# A nanobody against ribosome-binding factor A

Our target is ribosome-binding factor A from Atribacterota.

Target sequence: MKSYRSQRLAELIKREIATMVLSDAADPRIKRMTITHVNITPDLKIARIFVTFPGNKNEVEESFQALLKASRFIRSHISQNIRIRYMPEIEFIYDTSLEKAYQVIDLINQIGRKNGS

Starting nanobody, numbered sequentially along the chain: ELQLVESGGGLVQAGGSLTVSCAASGRTPDIDAMGWSRQAPGKERELVAGITRSGIALYADSVKGRFTISRDNAKNTLYLQMNSLKPEDTAMYYCAASPDYRFSTTKGFTFDYWGQGTQVTVSG

Folding the sequences together gives this model.
Amino acid sequence: MKSYRSQRLAELIKREIATMVLSDAADPRIKRMTITHVNITPDLKIARIFVTFPGNKNEVEESFQALLKASRFIRSHISQNIRIRYMPEIEFIYDTSLEKAYQVIDLINQIGRKNGS
Amino acid sequence: ELQLVESGGGLVQAGGSLTVSCAASGRTPDIDAMGWSRQAPGKERELVAGITRSGIALYADSVKGRFTISRDNAKNTLYLQMNSLKPEDTAMYYCAASPDYRFSTTKGFTFDYWGQGTQVTVSG
Repeated sequence: MKSYRSQRLAELIKREIATMVLSDAADPRIKRMTITHVNITPDLKIARIFVTFPGNKNEVEESFQALLKASRFIRSHISQNIRIRYMPEIEFIYDTSLEKAYQVIDLINQIGRKNGS
Repeated sequence: ELQLVESGGGLVQAGGSLTVSCAASGRTPDIDAMGWSRQAPGKERELVAGITRSGIALYADSVKGRFTISRDNAKNTLYLQMNSLKPEDTAMYYCAASPDYRFSTTKGFTFDYWGQGTQVTVSG
């Protein structure tokens, strides 16, 4: 129960950004953004938004650069649409969990090929 | 603890090129993000470029097209190739690293570890 406020805020921020990204006015480069999760510090001062983008390396770079340029707009949108007394610092984090999982899977497959028939 | 040591700074003529490098050593957590920031006298530190372990790179608008960030994960070394240098590129260049590739909407890129810096001076 002690993290209810942070969990509730994380859900609101995630929903609000997802709605904005799906709007017709959203930059096409960020429309493919996936928010994998949102983590809010217990003191509610920092909201960490984990994101990933599909595509090849160049497409991911363009999408992330577009997110950087839109970040002030995103913060403003959140502050206008979520009723909170103090707006947390918004941090975007590029989520590498899937990349790391593929690296482990590749290693396992290489080991299995050596040991298999 | 992670230590970051920059090298390769120096004096270069406007229009010239220079490569700075950063060696990471010590007990290292899983560092995903590395980058370069710079600070000119009397100015705030600003991001120059950042790069992930897989090679996803971002650049400040002021250097895009002129600077190239790269890293050698096997050597734990970060590079910044600077071409078409201008006097306004004169600054102390700092290597930085963190477990996550992240930026704040108000503070820009945030890193956990910082080097001592290497001076780049562009004359002319």

None of these binders has been made or tested; every structure and binding effect is a prediction.

## CDR3 along the target's strand

Let's begin with S104I, in the binder's CDR3. The serine rests against target E89 and hydrogen-bonds to it. Relative to the starting design, our template until something beats it, this edit is predicted to be highly detrimental to binding. The variant has no reliable pose, so we can only infer that a branched, greasy side chain suits this polar spot poorly.

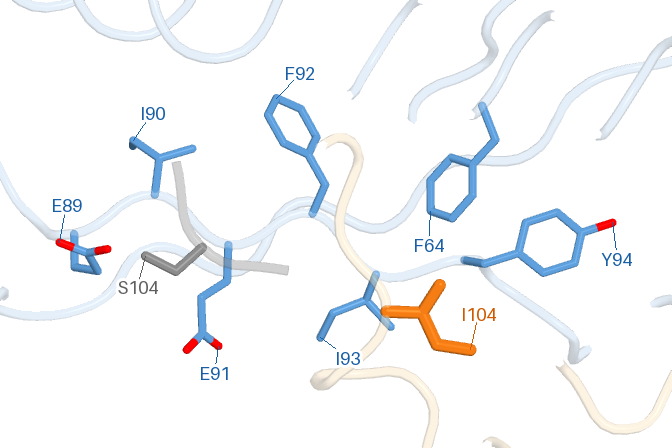
S104I laid onto the template's pose near target E89, I90 and E91, with the old side chain gray, the new one orange and target residues blue. Each close-up shows one of several predicted models, with close polar atoms joined by dashes; only those that persist from model to model count as bonds in the text.

Next comes Y101G. The binder's tyrosine lies against target F64 and Y94, and its backbone hydrogen-bonds to that of Y94. The edit makes the predicted interaction far weaker than the template's, and no convincing pose emerges. Glycine removes the ring and makes the backbone more flexible, and either could be responsible.

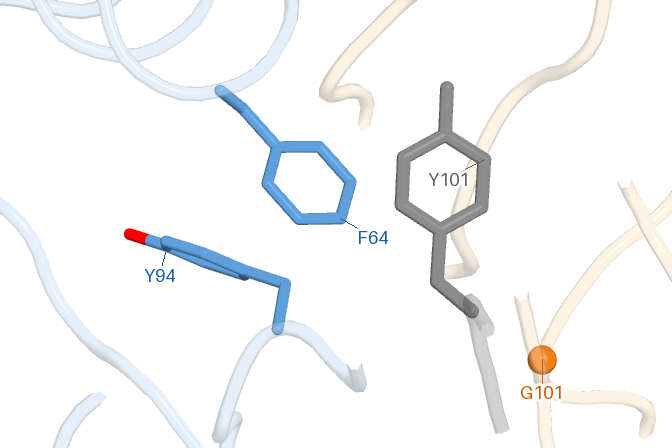
Y101G beside target F64 and Y94.

Now take Y101S+F103S. Besides that tyrosine, this replaces binder F103, which nestles among target F64, L67, L68, S71 and F92 and pairs with the F92 backbone. The result is predicted to be a much looser binder than the template. It cannot be placed with confidence. Lost hydrophobic contact is a plausible cause, though we cannot divide the blame between the edits.

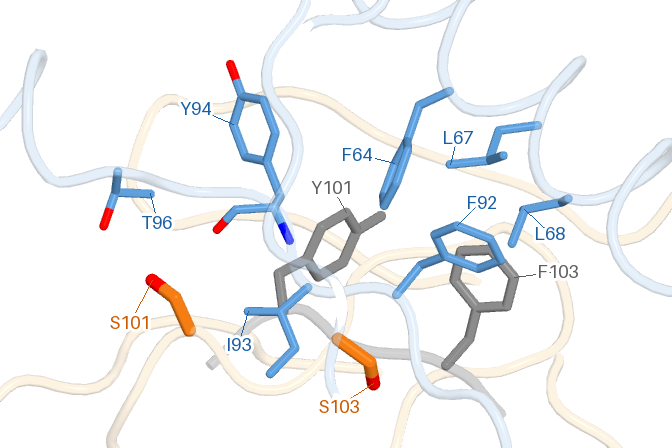
Y101S+F103S laid onto the template's pose, with target F64, L67, L68, F92 and Y94.

What about G55A+Y101D? Binder G55, in CDR2, only grazes target K57 and E61, while Y101 again gives up the ring that meets target F64 and Y94. Next to the template, this variant is expected to bind far worse. Its pose is unresolved. A carboxylate probably makes a poor substitute among aromatic rings, but the alanine's share is unknown.

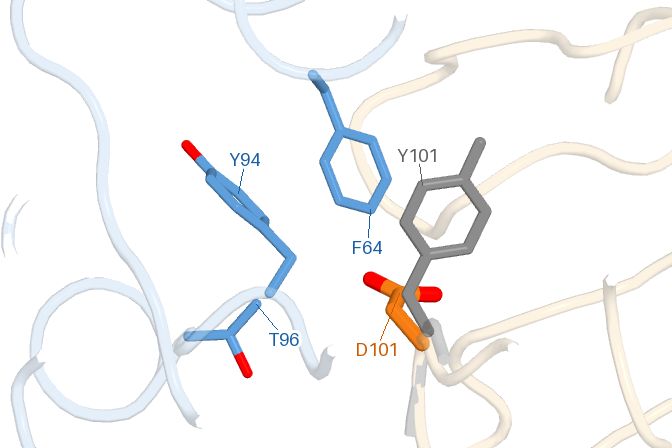
The Y101D edit, with target F64, Y94 and T96.

## CDR1, and CDR3 around target E89

Over in CDR1, D32M replaces an aspartate that just brushes target T96. Introducing it leaves the predicted affinity about unchanged, so we keep the template. The methionine only skims target K57. Elsewhere, binder T52 and S54 gain hydrogen bonds to target E61, while binder R102 comes near the like-charged target R48. Those shifts may offset each other, or simply matter little.

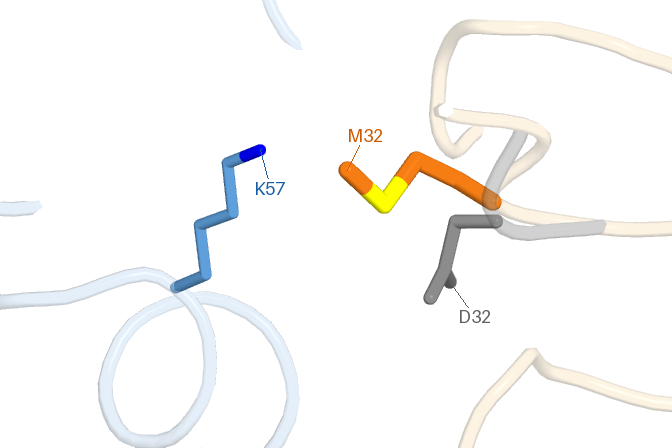
D32M near target K57, with the template laid onto the variant's pose.

Back in CDR3, S104M replaces the serine that hydrogen-bonds to target E89. Compared with the template, the edit is predicted to harm binding severely. There is no trustworthy pose to inspect. Methionine is flexible and unbranched, so branching alone seems not to explain the isoleucine result.

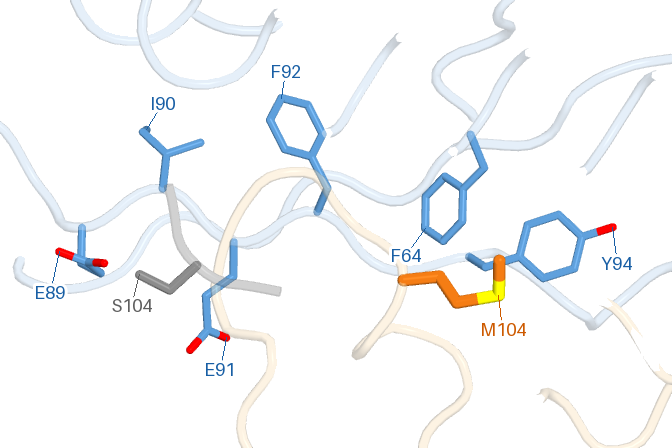
S104M laid onto the template's pose, with target E89, I90, E91 and F92.

A little further along, K107G removes a binder lysine that hardly reaches target E89. The modelled interaction is neither appreciably stronger nor weaker, and the template stays. Glycine is just as marginal to E89. Binder G55 gains a backbone hydrogen bond to target K57, and binder F109 loses contact with target L68. The lysine apparently contributes little.

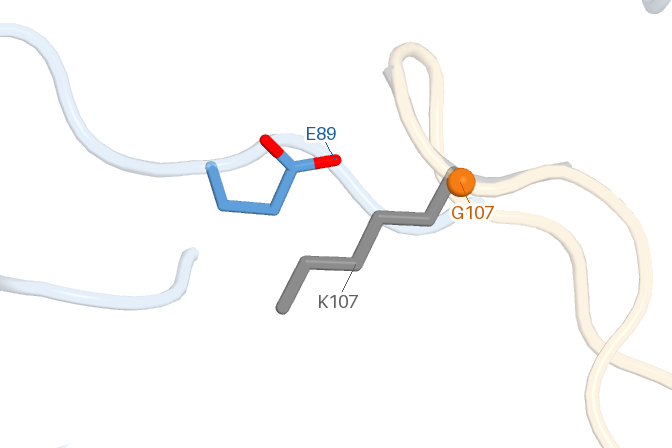
K107G beside target E89.

With S104L, we again exchange the serine and its hydrogen bond to target E89. This variant is computed to be a far looser binder than the template, with no dependable pose. Isoleucine, methionine and leucine all fare alike, which suggests that the position dislikes hydrophobic bulk, benefits from the hydroxyl, or both.

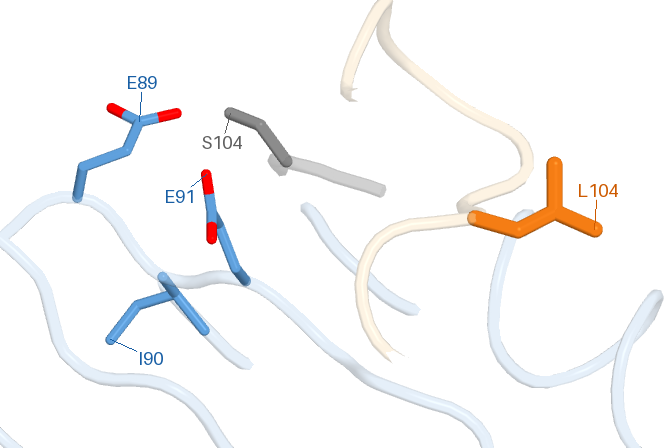
S104L laid onto the template's pose, with target E89, I90 and E91.

K107D reverses the charge of the binder lysine on the fringe of target E89. The variant is predicted to bind about as well as the template, which we retain. Aspartate also makes only glancing contact with E89, and binder T106 slips off target R75. Since even charge reversal matters so little, this side chain probably lies outside the working interface.

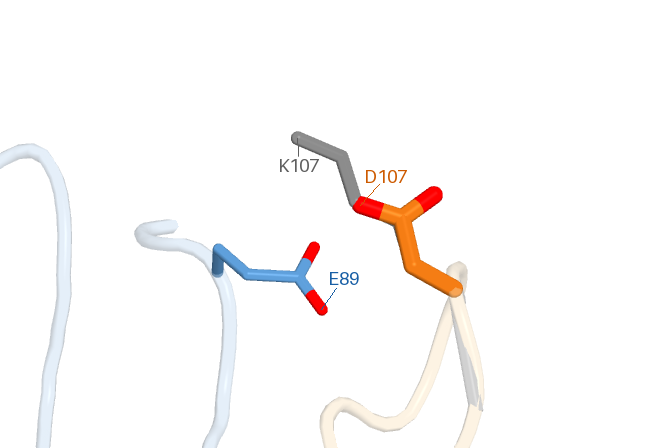
K107D beside target E89.

## CDR3 between helix and strand

Consider T105H+F109L. Binder T105 touches target S71 and R75 on the helix and I90 and F92 on the strand, with hydrogen bonds to the I90 backbone. Binder F109 leans on target L68. Introducing the pair increases the predicted affinity, and this variant becomes our template.

The histidine lies along target S71, R72 and R75, while the leucine makes no lasting contact. Binder S104 loses its hydrogen bond to target E89, and binder T106 no longer sits against target R75 and E89. The ring may fit the helix better, but the contacts do not clearly explain the gain, and neither edit can claim it alone.

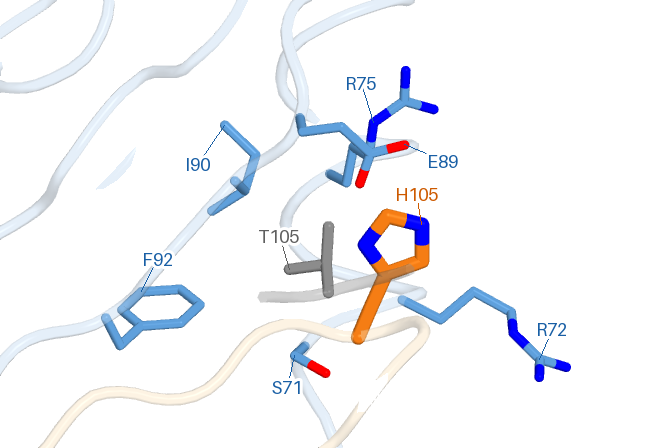
The T105H edit, with target S71, R72, R75, E89, I90 and F92.

On this template, Y101E replaces a tyrosine that still touches target Y94 and pairs with its backbone. The edit is expected to be very damaging to binding, and the pose becomes uncertain. Glutamate could in principle make the same backbone bond, so the missing ring is the likely problem, as in every other variant at this position.

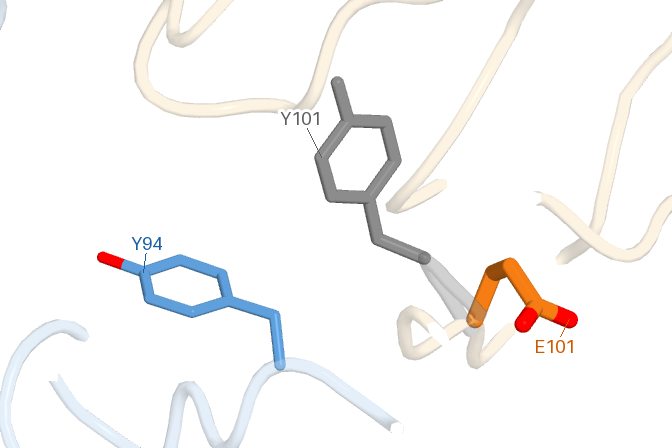
Y101E laid onto the template's pose beside target Y94.

Now for F103I. Here the binder's phenylalanine contacts target F64, L67, L68 and F92, with a backbone hydrogen bond to F92. The edit makes the predicted interaction stronger than the template's, so we carry it forward.

Isoleucine keeps that bond and the contacts with target L67 and L68. Meanwhile, binder H105 gains hydrogen bonds to target E89 and the I90 backbone. Perhaps a smaller side chain that is still hydrophobic lets the loop settle closer to the strand.

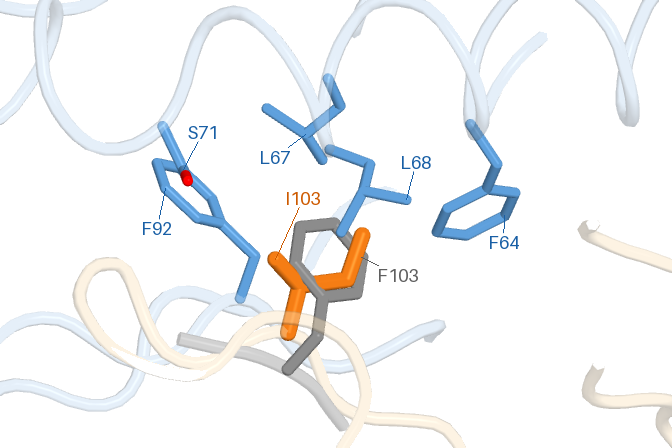
F103I among target F64, L67, L68, S71 and F92.

## CDR2 and CDR3 around the strand

In CDR2, T52N changes a threonine that sits against target Y94. The result is modelled as a tighter binder than the template, and takes its place. Asparagine scarcely touches Y94, but binder Y101 regains contact with target F64. The benefit may therefore be indirect, with the edit giving the tyrosine room to seat itself.

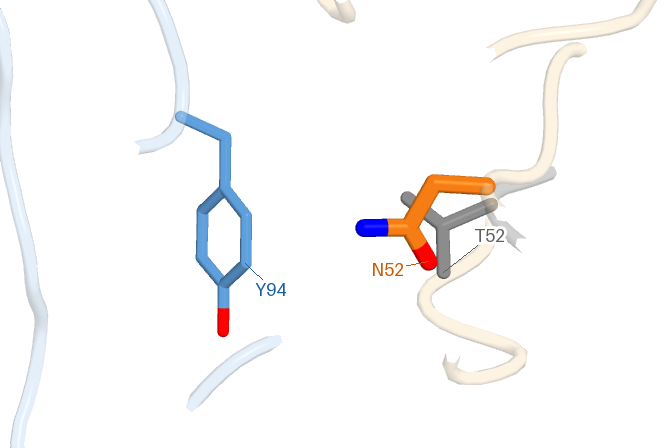
T52N beside target Y94.

H105W enlarges a binder ring that now meets target S71, R75, E89 and I90, with hydrogen bonds to R75, E89 and the I90 backbone. Next to the template, this variant is predicted to bind about equally well, so histidine stays.

Tryptophan reaches target I74, I78 and M87 and keeps the backbone pairing with I90, but loses the histidine's other hydrogen bonds. Binder S104 and T106 gain hydrogen bonds to target E89, and T106 returns to target R75. These gains seem to balance the losses.

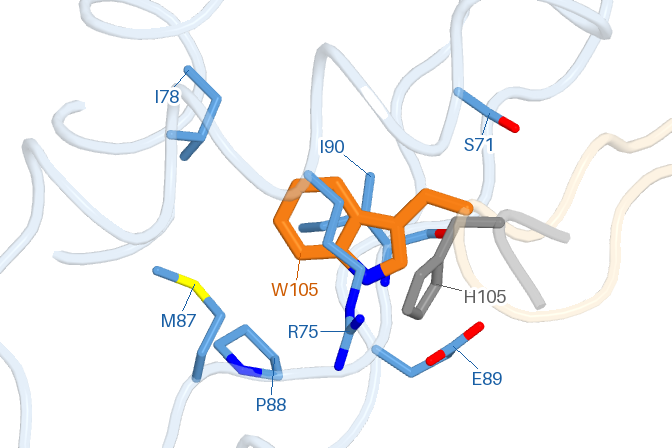
H105W with target S71, R75, I78, M87, E89 and I90.

R102M replaces the binder arginine that lies against target I93. Introducing it into the template sharply decreases the predicted affinity, and leaves no credible pose. Methionine ought to suit an isoleucine neighbour, so that contact does not explain the loss. The arginine's charge or polar tip may matter in a way we cannot see.

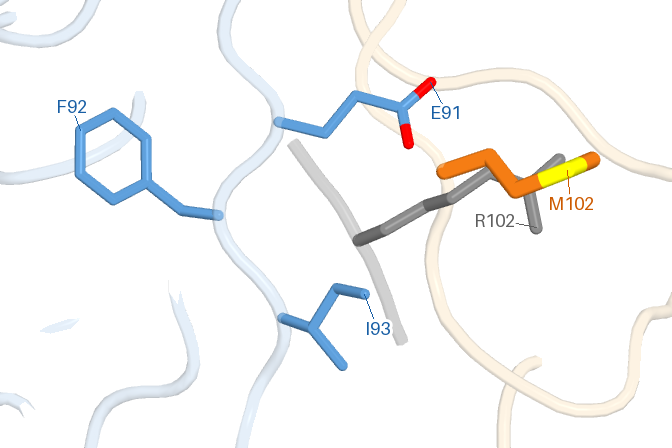
R102M laid onto the template's pose, with target E91, F92 and I93.

## The interface as a whole

The best design carries T52N+F103I+T105H+F109L. It is predicted to bind far better than the starting nanobody, and its interface is modelled with confidence.

Final sequence: ELQLVESGGGLVQAGGSLTVSCAASGRTPDIDAMGWSRQAPGKERELVAGINRSGIALYADSVKGRFTISRDNAKNTLYLQMNSLKPEDTAMYYCAASPDYRISHTKGLTFDYWGQGTQVTVSG

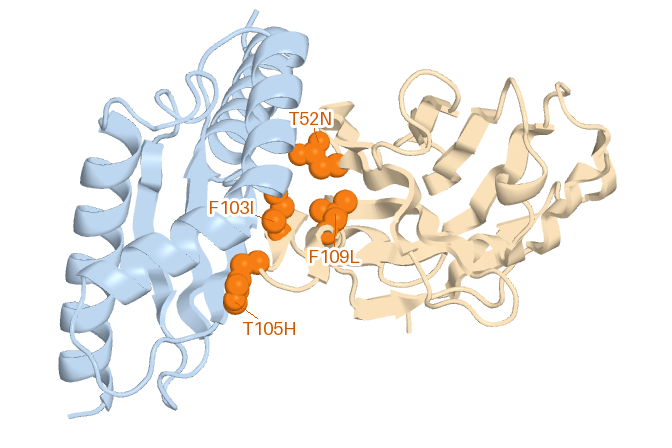
The final complex, with the target pale blue, the binder pale orange and side chains that differ from the start as orange spheres.

So what does this target want? The predictions favor a CDR3 that pairs its backbone with the target's strand: binder 101 with Y94, 103 with F92, and 105 with I90. They favor tyrosine at 101, arginine at 102, and a hydrophobic residue at 103, isoleucine over phenylalanine, facing target F64, L67 and L68. At binder 105, histidine and tryptophan do similarly well, both alongside leucine at 109.

CDR2 supports this arrangement, with binder I56 and L58 against the target's helix and binder S54 hydrogen-bonded to target E99. At binder 52, asparagine is favored over threonine. The binder's framework residue D61 adds a salt bridge to target K69.

Binder positions 32 and 107 tolerate the edits tried. What the predictions warn against is putting hydrophobic bulk in place of S104, trading R102 for methionine, or removing the ring of Y101.